Recognition of a Bacillales DUF2536 protein by a nanobody

The target is a DUF2536 family protein from Bacillales: MDFILDKIETKIEFFEAWDLAALERLIDEAVNRNKALMLDVHSIGHQSVFHPLRGGMLYTAAVHFKLKSV

The starting nanobody, numbered sequentially rather than by an antibody scheme, is: QVQLQESGGGLVQAGGSLRLSCTASGRTFSAYSMGWFRQAPGKDREFVAAIDYSDGSTDNAGSVKGRFTISRDNAKNTVYLQMNSLKPEDTAVYYCAALPGYKSRDELMYLYWGQGTQVTVSS

A model of the two together, with the target as the first chain:
């Protein structure tokens, strides 16, 4: 029996930072927060994009969370 | 996404003190370096102070060095600007800003900004 029709089974969170250490802190906090919701990391997409107006590399990540397999 | 809300502005006599607060709502505050900027009427926005996310080191503009102190409380998601020995030339709208990375004086590196709080220093 499906208990909850609107439960969260998947979500994607997006992150951005000017250095990789900051990006890692953002991802790590999100992993820990989603662990409490029984969501594991399914996949991580990342890009490094040069931002000419700001003169630096912008690091981004998309983290796909899914319910833990039971 | 980070939302920033400044408070603590107001009118004060020269020589007085104020403490500005900026509360961040949302994600981990500890991944962000925080900065204060100000804009006086008819002038460009200028850097005031910054505090680094990685080691808590601070940087102050020369015009406020020794008078203003930036600090942070990561448990409360709050950055502070303690302003002592205020002068009429400190009159401005003060903005809090957040940067995901190492601190910078360059306002273009700051991705999230508060609405500003007015500080008025009377003679």
């Amino acid at each position: 029996m499906d208990f909850i029709l609107d439960k969260i089974e998947t979500k994607i969170e997006f992150f951005e930072a000017w250095d990789l250490a900051a990006l890692e802190r953002l991802i790590d906090e999100a992993v820990n927060r989603n662990k409490a919701l029984m969501l594991d990391v399914h996949s991580i997409g990342h890009q490094s994009v040069f931002h000419p107006l700001r003169g630096g590399m912008l690091y981004t990540a998309a983290v796909h969370f899914k319910l833990k397999s039971v | 996404q980070v939302q920033l809300q400044e408070s603590g502005g107001g009118l004060v006599q020269a020589g007085g003190s104020l403490r500005l607060s900026c509360t961040a709502s949302g994600r981990t505050f500890s991944a962000y370096s925080m900065g204060w900027f100000r804009q006086a009427p008819g002038k460009d926005r200028e850097f005031v102070a910054a505090i680094d996310y990685s080691d808590g080191s601070t940087d102050n503009a020369g015009s406020v060095k020794g008078r203003f102190t930036i600090s942070r409380d990561n448990a409360k998601n709050t950055v502070y600007l303690q302003m002592n020995s205020l002068k009429p030339e400190d009159t401005a709208v003060y903005y809090c800003a957040a940067l995901p990375g190492y601190k910078s004086r360059d306002e273009l590196m700051y991705l999230y900004w508060g609405q500003g709080t007015q500080v008025t220093v009377s003679s």

All structures and binding outcomes here are computed predictions about the interface, and none has been checked by experiment.

The first step changes binder alanine 31 to tryptophan and methionine 109 to alanine. Ala31, in CDR1, rests against target Leu26, while Met109, in CDR3, lies against target Trp18 and hydrogen-bonds to it through its backbone. Predicted affinity falls, and the starting design remains the parent. The variant cannot be placed reliably on the target; crowding at position 31 and lost packing at 109 are both plausible causes.

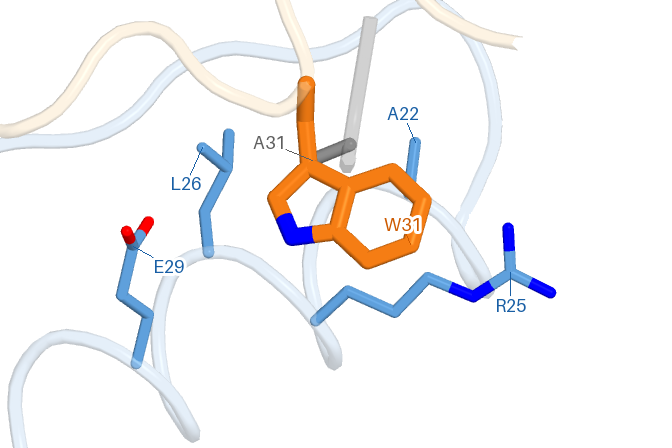
Alanine 31 to tryptophan beside target Ala22, Arg25, Leu26 and Glu29, with the old side chain gray, the new one orange and the target blue. Here and below, any dashes link polar atoms that lie close in one sampled model; the text counts only contacts that most of the models share.

The next step changes arginine 27 to leucine and methionine 109 to arginine. Arg27, in CDR1, forms a salt bridge with target Glu13 but also presses against the like-charged target Arg33; Met109 lies on target Trp18. The pair is predicted to be beneficial and is carried forward. Leu27 makes no lasting contact, whereas Arg109 preserves both interactions with Trp18 and adds a hydrogen bond to the backbone of target Gly55. Binder Tyr53 gains packing against target Asp19, though Leu111 leaves target Trp18 and Tyr112 loses its bond to target Glu16. Relief of charge repulsion, the added reach of a long polar side chain, or both may account for the gain.

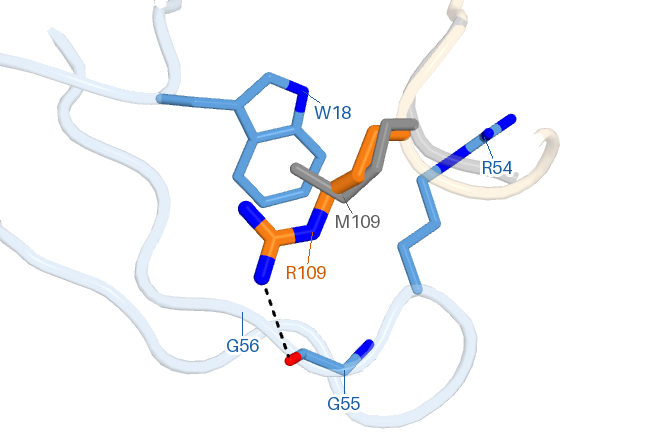
Methionine 109 to arginine, with target Trp18, Arg54, Gly55 and Gly56.

On this parent, tyrosine 53 to lysine is paired with leucine 111 to tyrosine. Tyr53, in CDR2, touches target Asp19, Ala21, Ala22 and Arg25, with hydrogen bonds that include Asp19 and the Ala22 backbone. Leu111, in CDR3, contacts target Glu16 and Arg54. The variant is expected to be a much weaker binder. No dependable pose emerges, but lysine may replace the ring poorly and repel Arg25, and the larger residue at 111 may not fit.

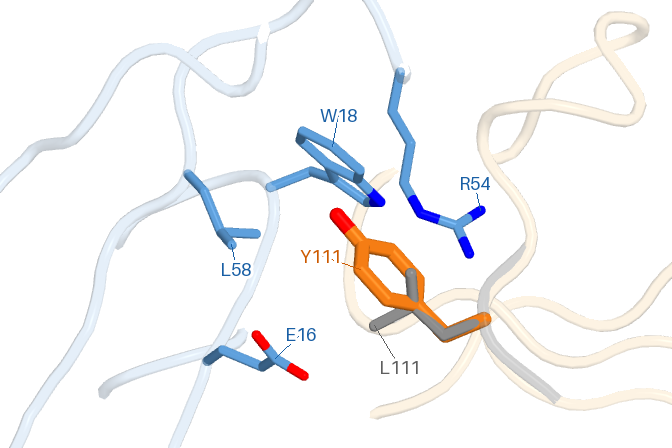
Leucine 111 to tyrosine, overlaid on the parent's pose, with target Glu16, Trp18, Arg54 and Leu58.

Tyrosine 53 to glutamine comes with arginine 109 to threonine, replacing the ring beside target Asp19 and the side chain that spans target Trp18 and Gly55. Predicted affinity falls sharply. The binding geometry becomes uncertain. Both replacements can form hydrogen bonds, but they probably lack the surface and reach of the originals.

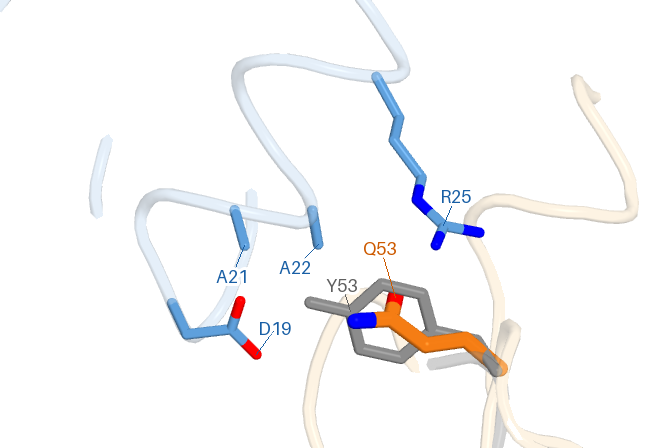
Tyrosine 53 to glutamine, overlaid on the parent's pose, with target Asp19, Ala21, Ala22 and Arg25.

Another step combines tyrosine 53 to aspartate with leucine 108 to valine. Tyr53 bonds to target Asp19, and the backbone of Leu108, in CDR3, bonds to target Arg54. The combination is predicted to be very harmful. Its contacts cannot be assigned, although a carboxylate at 53 would be likely to repel Asp19.

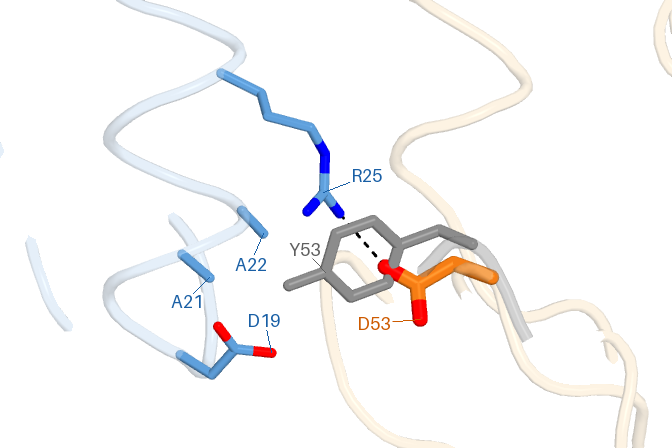
Tyrosine 53 to aspartate, with target Asp19, Ala21, Ala22 and Arg25.

Alanine 31 to phenylalanine is tried with tyrosine 102 to proline. Ala31 meets target Leu26, and Tyr102, in CDR3, leans on target Asp19 and bonds to it through its main chain. These changes are predicted to be strongly deleterious, leaving no well-defined complex. Proline has no amide hydrogen to donate, which could break that bond, while phenylalanine may be too large for its site.

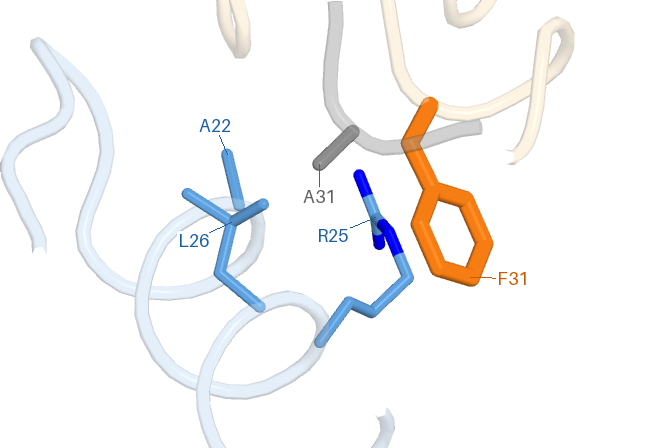
Alanine 31 to phenylalanine, with target Ala22, Arg25 and Leu26.

The following step changes threonine 28 to tyrosine and serine 54 to glutamine. Thr28, in CDR1, touches target Leu26 and Glu29 and hydrogen-bonds to the latter; Ser54, in CDR2, only grazes target Arg25. Predicted affinity rises, and the variant becomes the parent. Tyr28 gives up the hydrogen bond and lies across Arg25 and Glu29, while Gln54 merely brushes target Ala21 and Arg25. A ring covering long side chains a helical turn apart is a plausible benefit, though neither change is tested alone.

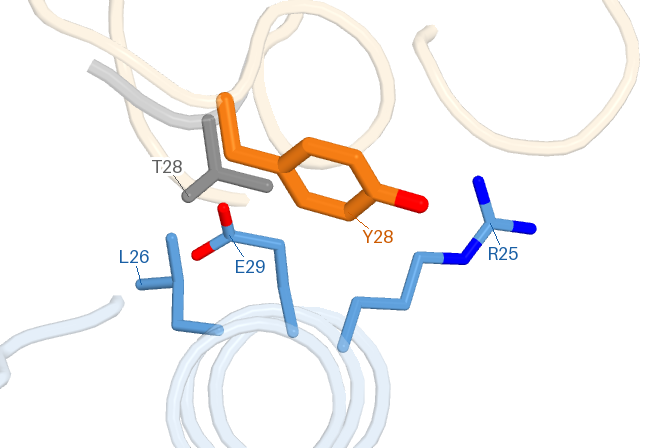
Threonine 28 to tyrosine, with target Arg25, Leu26 and Glu29.

Tyrosine 28 to asparagine is then joined with alanine 31 to phenylalanine, altering the contacts with target Arg25 and Glu29 and with target Leu26, respectively. The result is expected to be a far weaker binder, and its placement is unresolved. Every variant with an aromatic residue at 31 has lost ground, which suggests limited room there, but removing the ring at 28 may also contribute.

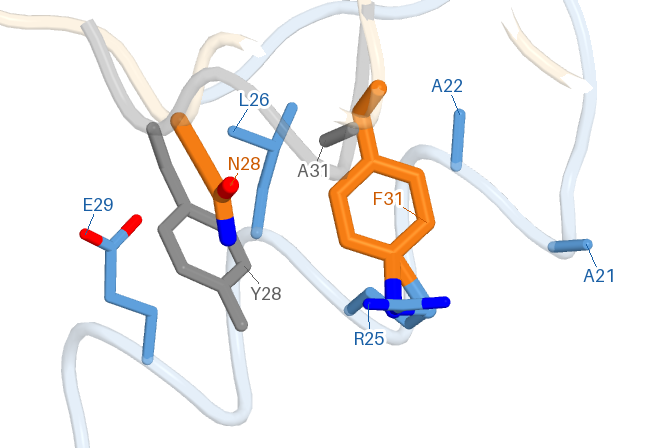
Alanine 31 to phenylalanine and tyrosine 28 to asparagine, with target Ala22, Arg25, Leu26 and Glu29.

Next come serine 30 to asparagine and arginine 109 to isoleucine. Ser30, in CDR1, bonds through its backbone to target Arg25, and Arg109 engages target Trp18 and Gly55. Predicted affinity falls steeply. There is no trustworthy structure to inspect, but an isoleucine side chain cannot supply a hydrogen bond to Gly55, which may be part of the cost.

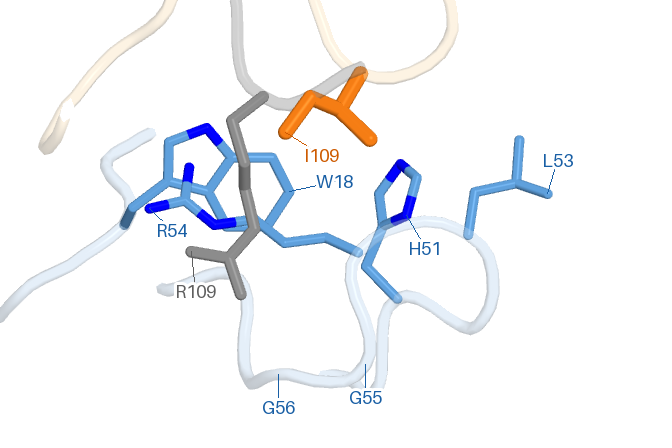
Arginine 109 to isoleucine, with target Trp18, Arg54, Gly55 and neighbors.

Within CDR3, leucine 99 to threonine accompanies aspartate 106 to glutamate. Leu99 sits against target Trp18, whereas Asp106 has no consistent partner on the target. The changes are predicted to be helpful, and both pass into the parent. Thr99 now hydrogen-bonds to Trp18, while Glu106 remains unengaged. Binder Tyr102 settles against target Trp18 and Asp19, and Arg109 gains a bond to the backbone of target Arg54. In exchange, binder Pro100 loses its packing with Trp18, and Tyr110 and Leu111 lose contacts with Arg54. A smaller, polar residue at 99 may let the loop fit better around the tryptophan, although a contribution from 106 cannot be excluded.

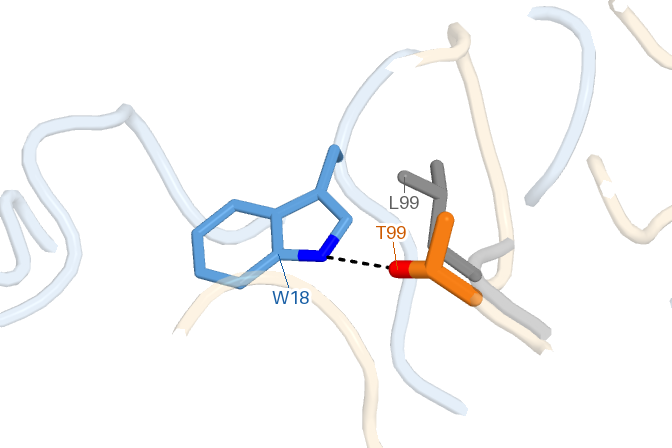
Leucine 99 to threonine, with target Trp18.

Tyrosine 32 to tryptophan is combined with leucine 108 to proline. Tyr32, in CDR1, scarcely reaches target Leu26; Leu108 meets target Arg54 through both packing and a backbone hydrogen bond. This step is predicted to be highly deleterious. No clear binding mode is found, perhaps because proline distorts CDR3 or tryptophan crowds CDR1.

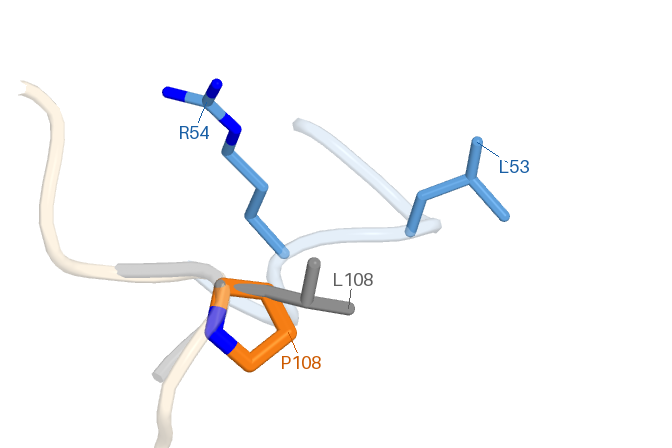
Leucine 108 to proline, overlaid on the parent's pose, with target Leu53 and Arg54.

Glutamine 54 to serine is paired with glutamate 106 to asparagine. Gln54 lightly touches target Ala21 and Arg25, and Glu106 has no stable contact. The pair is predicted to be neutral, so the parent is retained. Ser54 grazes Arg25, and Asn106 bonds to the backbones of target Leu53 and Arg54. Binder Tyr28 and Leu108 also gain packing with target Leu26 and Leu53, respectively. The contacts do not explain why these additions bring no net benefit.

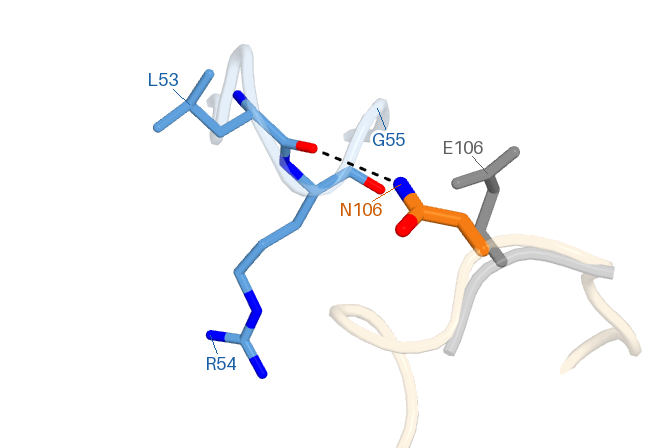
Glutamate 106 to asparagine, with target Leu53, Arg54 and Gly55.

A further step changes tyrosine 53 to arginine and proline 100 to valine. Tyr53 covers target Asp19, Ala22 and Arg25. Pro100, in CDR3, fits against target Glu16 and Ala17 and shares a backbone-to-backbone hydrogen bond with target Trp18. A much weaker binder is expected, with no settled orientation. Arginine could be repelled by Arg25, and losing proline could loosen the loop.

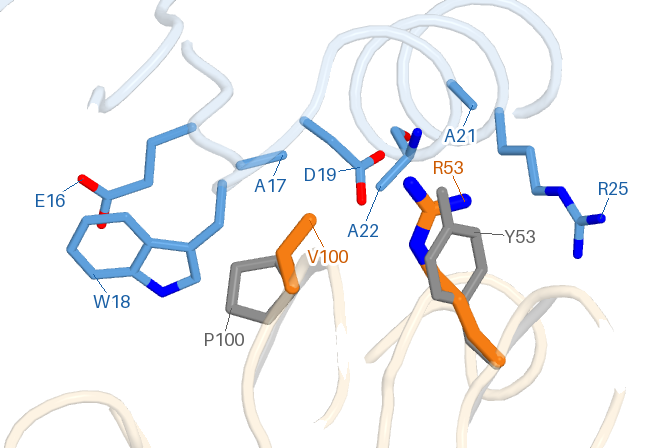
Proline 100 to valine and tyrosine 53 to arginine, overlaid on the parent's pose, with target Glu16 through Asp19, Ala22 and Arg25.

Proline 100 to phenylalanine is tested with arginine 109 to glutamate. Both original residues bond to target Trp18 through their backbones, and Arg109 also holds the backbone of target Arg54 and Gly55. The changes are predicted to be severely harmful. The new contacts are uncertain, but glutamate cannot donate hydrogen bonds to backbone carbonyls, and phenylalanine may crowd the target strand.

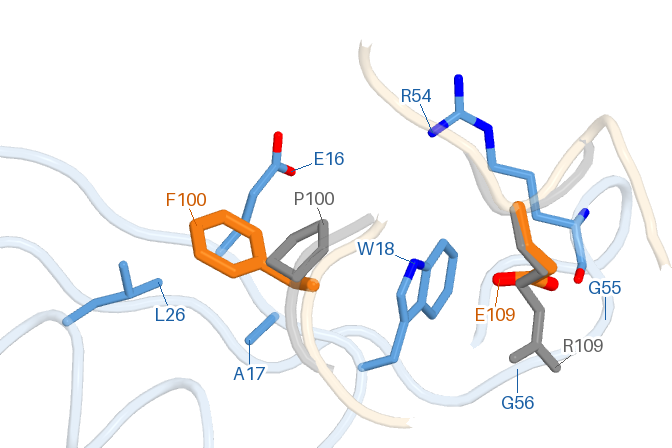
Proline 100 to phenylalanine and arginine 109 to glutamate, overlaid on the parent's pose, with target Glu16 through Trp18, Arg54 and Gly55.

Tyrosine 28 to histidine comes with tyrosine 53 to phenylalanine. Tyr28 spans target Arg25 and Glu29, while Tyr53 hydrogen-bonds to target Asp19 and the Ala22 backbone. Predicted affinity falls greatly. His28 touches only Glu29. Phe53 lies against target Ala21, Ala22 and Arg25 and makes a backbone bond to Arg25, but the hydroxyl's bonds are gone. CDR3 contacts also shift, with binder Arg109 releasing target Arg54. A ring alone therefore seems insufficient at 53, though the smaller contact at 28 may share the blame.

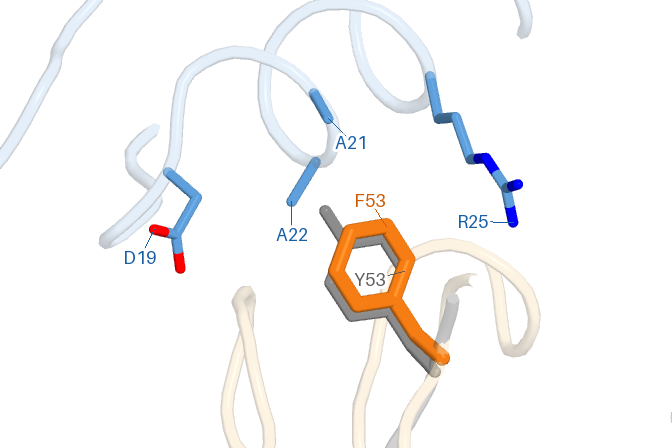
Tyrosine 53 to phenylalanine, with target Asp19, Ala21, Ala22 and Arg25.

Glycine 101 to tyrosine is paired with leucine 108 to tyrosine. Gly101, in CDR3, skims target Trp18, Asp19 and Ala22, and Leu108 rests on target Arg54. The variant is expected to be a far weaker binder. It finds no convincing fit, possibly because the space around the glycine cannot hold a ring; the effect at 108 cannot be separated.

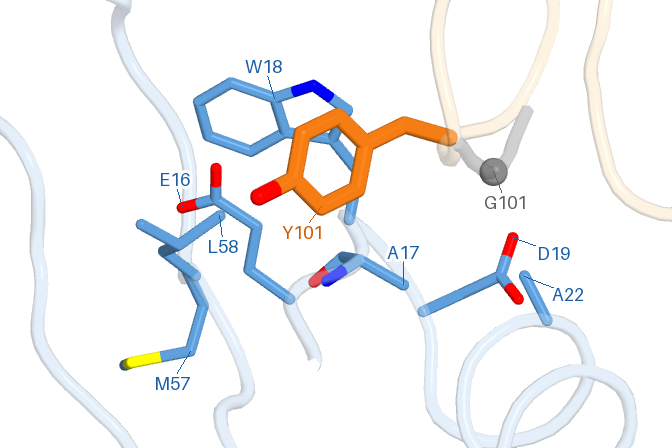
Glycine 101 to tyrosine, overlaid on the parent's pose, with target Trp18, Asp19, Ala22 and neighbors.

The best design carries Leu27, Tyr28, Gln54, Thr99, Glu106 and Arg109. Its interface is modelled with confidence, and it is expected to be a much stronger binder than the starting nanobody. Its sequence is: QVQLQESGGGLVQAGGSLRLSCTASGLYFSAYSMGWFRQAPGKDREFVAAIDYQDGSTDNAGSVKGRFTISRDNAKNTVYLQMNSLKPEDTAVYYCAATPGYKSREELRYLYWGQGTQVTVSS

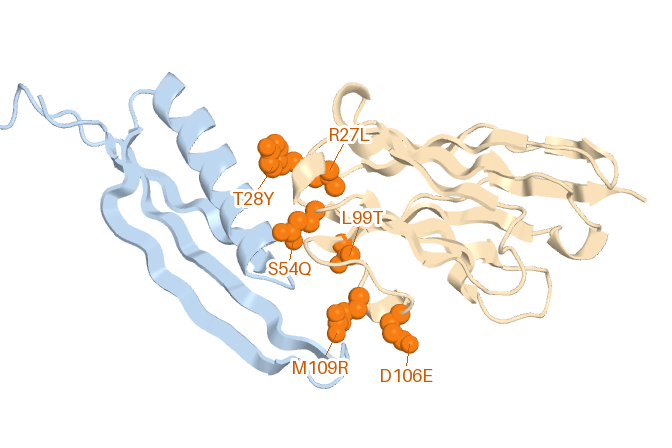
The final complex, with the target pale blue, the binder pale orange and side chains that differ from the start as orange spheres.

For this target, the predictions favor a CDR3 that gathers around target Trp18 and reaches the loop at target Arg54 and Gly55. The preferred binder has a small hydrogen-bonding residue at 99, proline at 100, glycine at 101, tyrosine at 102, leucine at 108 and a long hydrogen-bond donor, arginine, at 109. Along the target helix, the predictions favor tyrosine at 28, a small residue at 31 and no positive charge at 27, together with a tyrosine at 53 whose hydroxyl reaches target Asp19. Binder positions 54 and 106 appear more tolerant.

The changes to avoid are bulk at 31 or 101, proline at 102 or 108, shorter or acidic residues at 109, and replacement of Tyr53 or Pro100. Because all changes come in pairs, each of these preferences is an inference, best supported where several variants agree, as at 31, 53 and 109.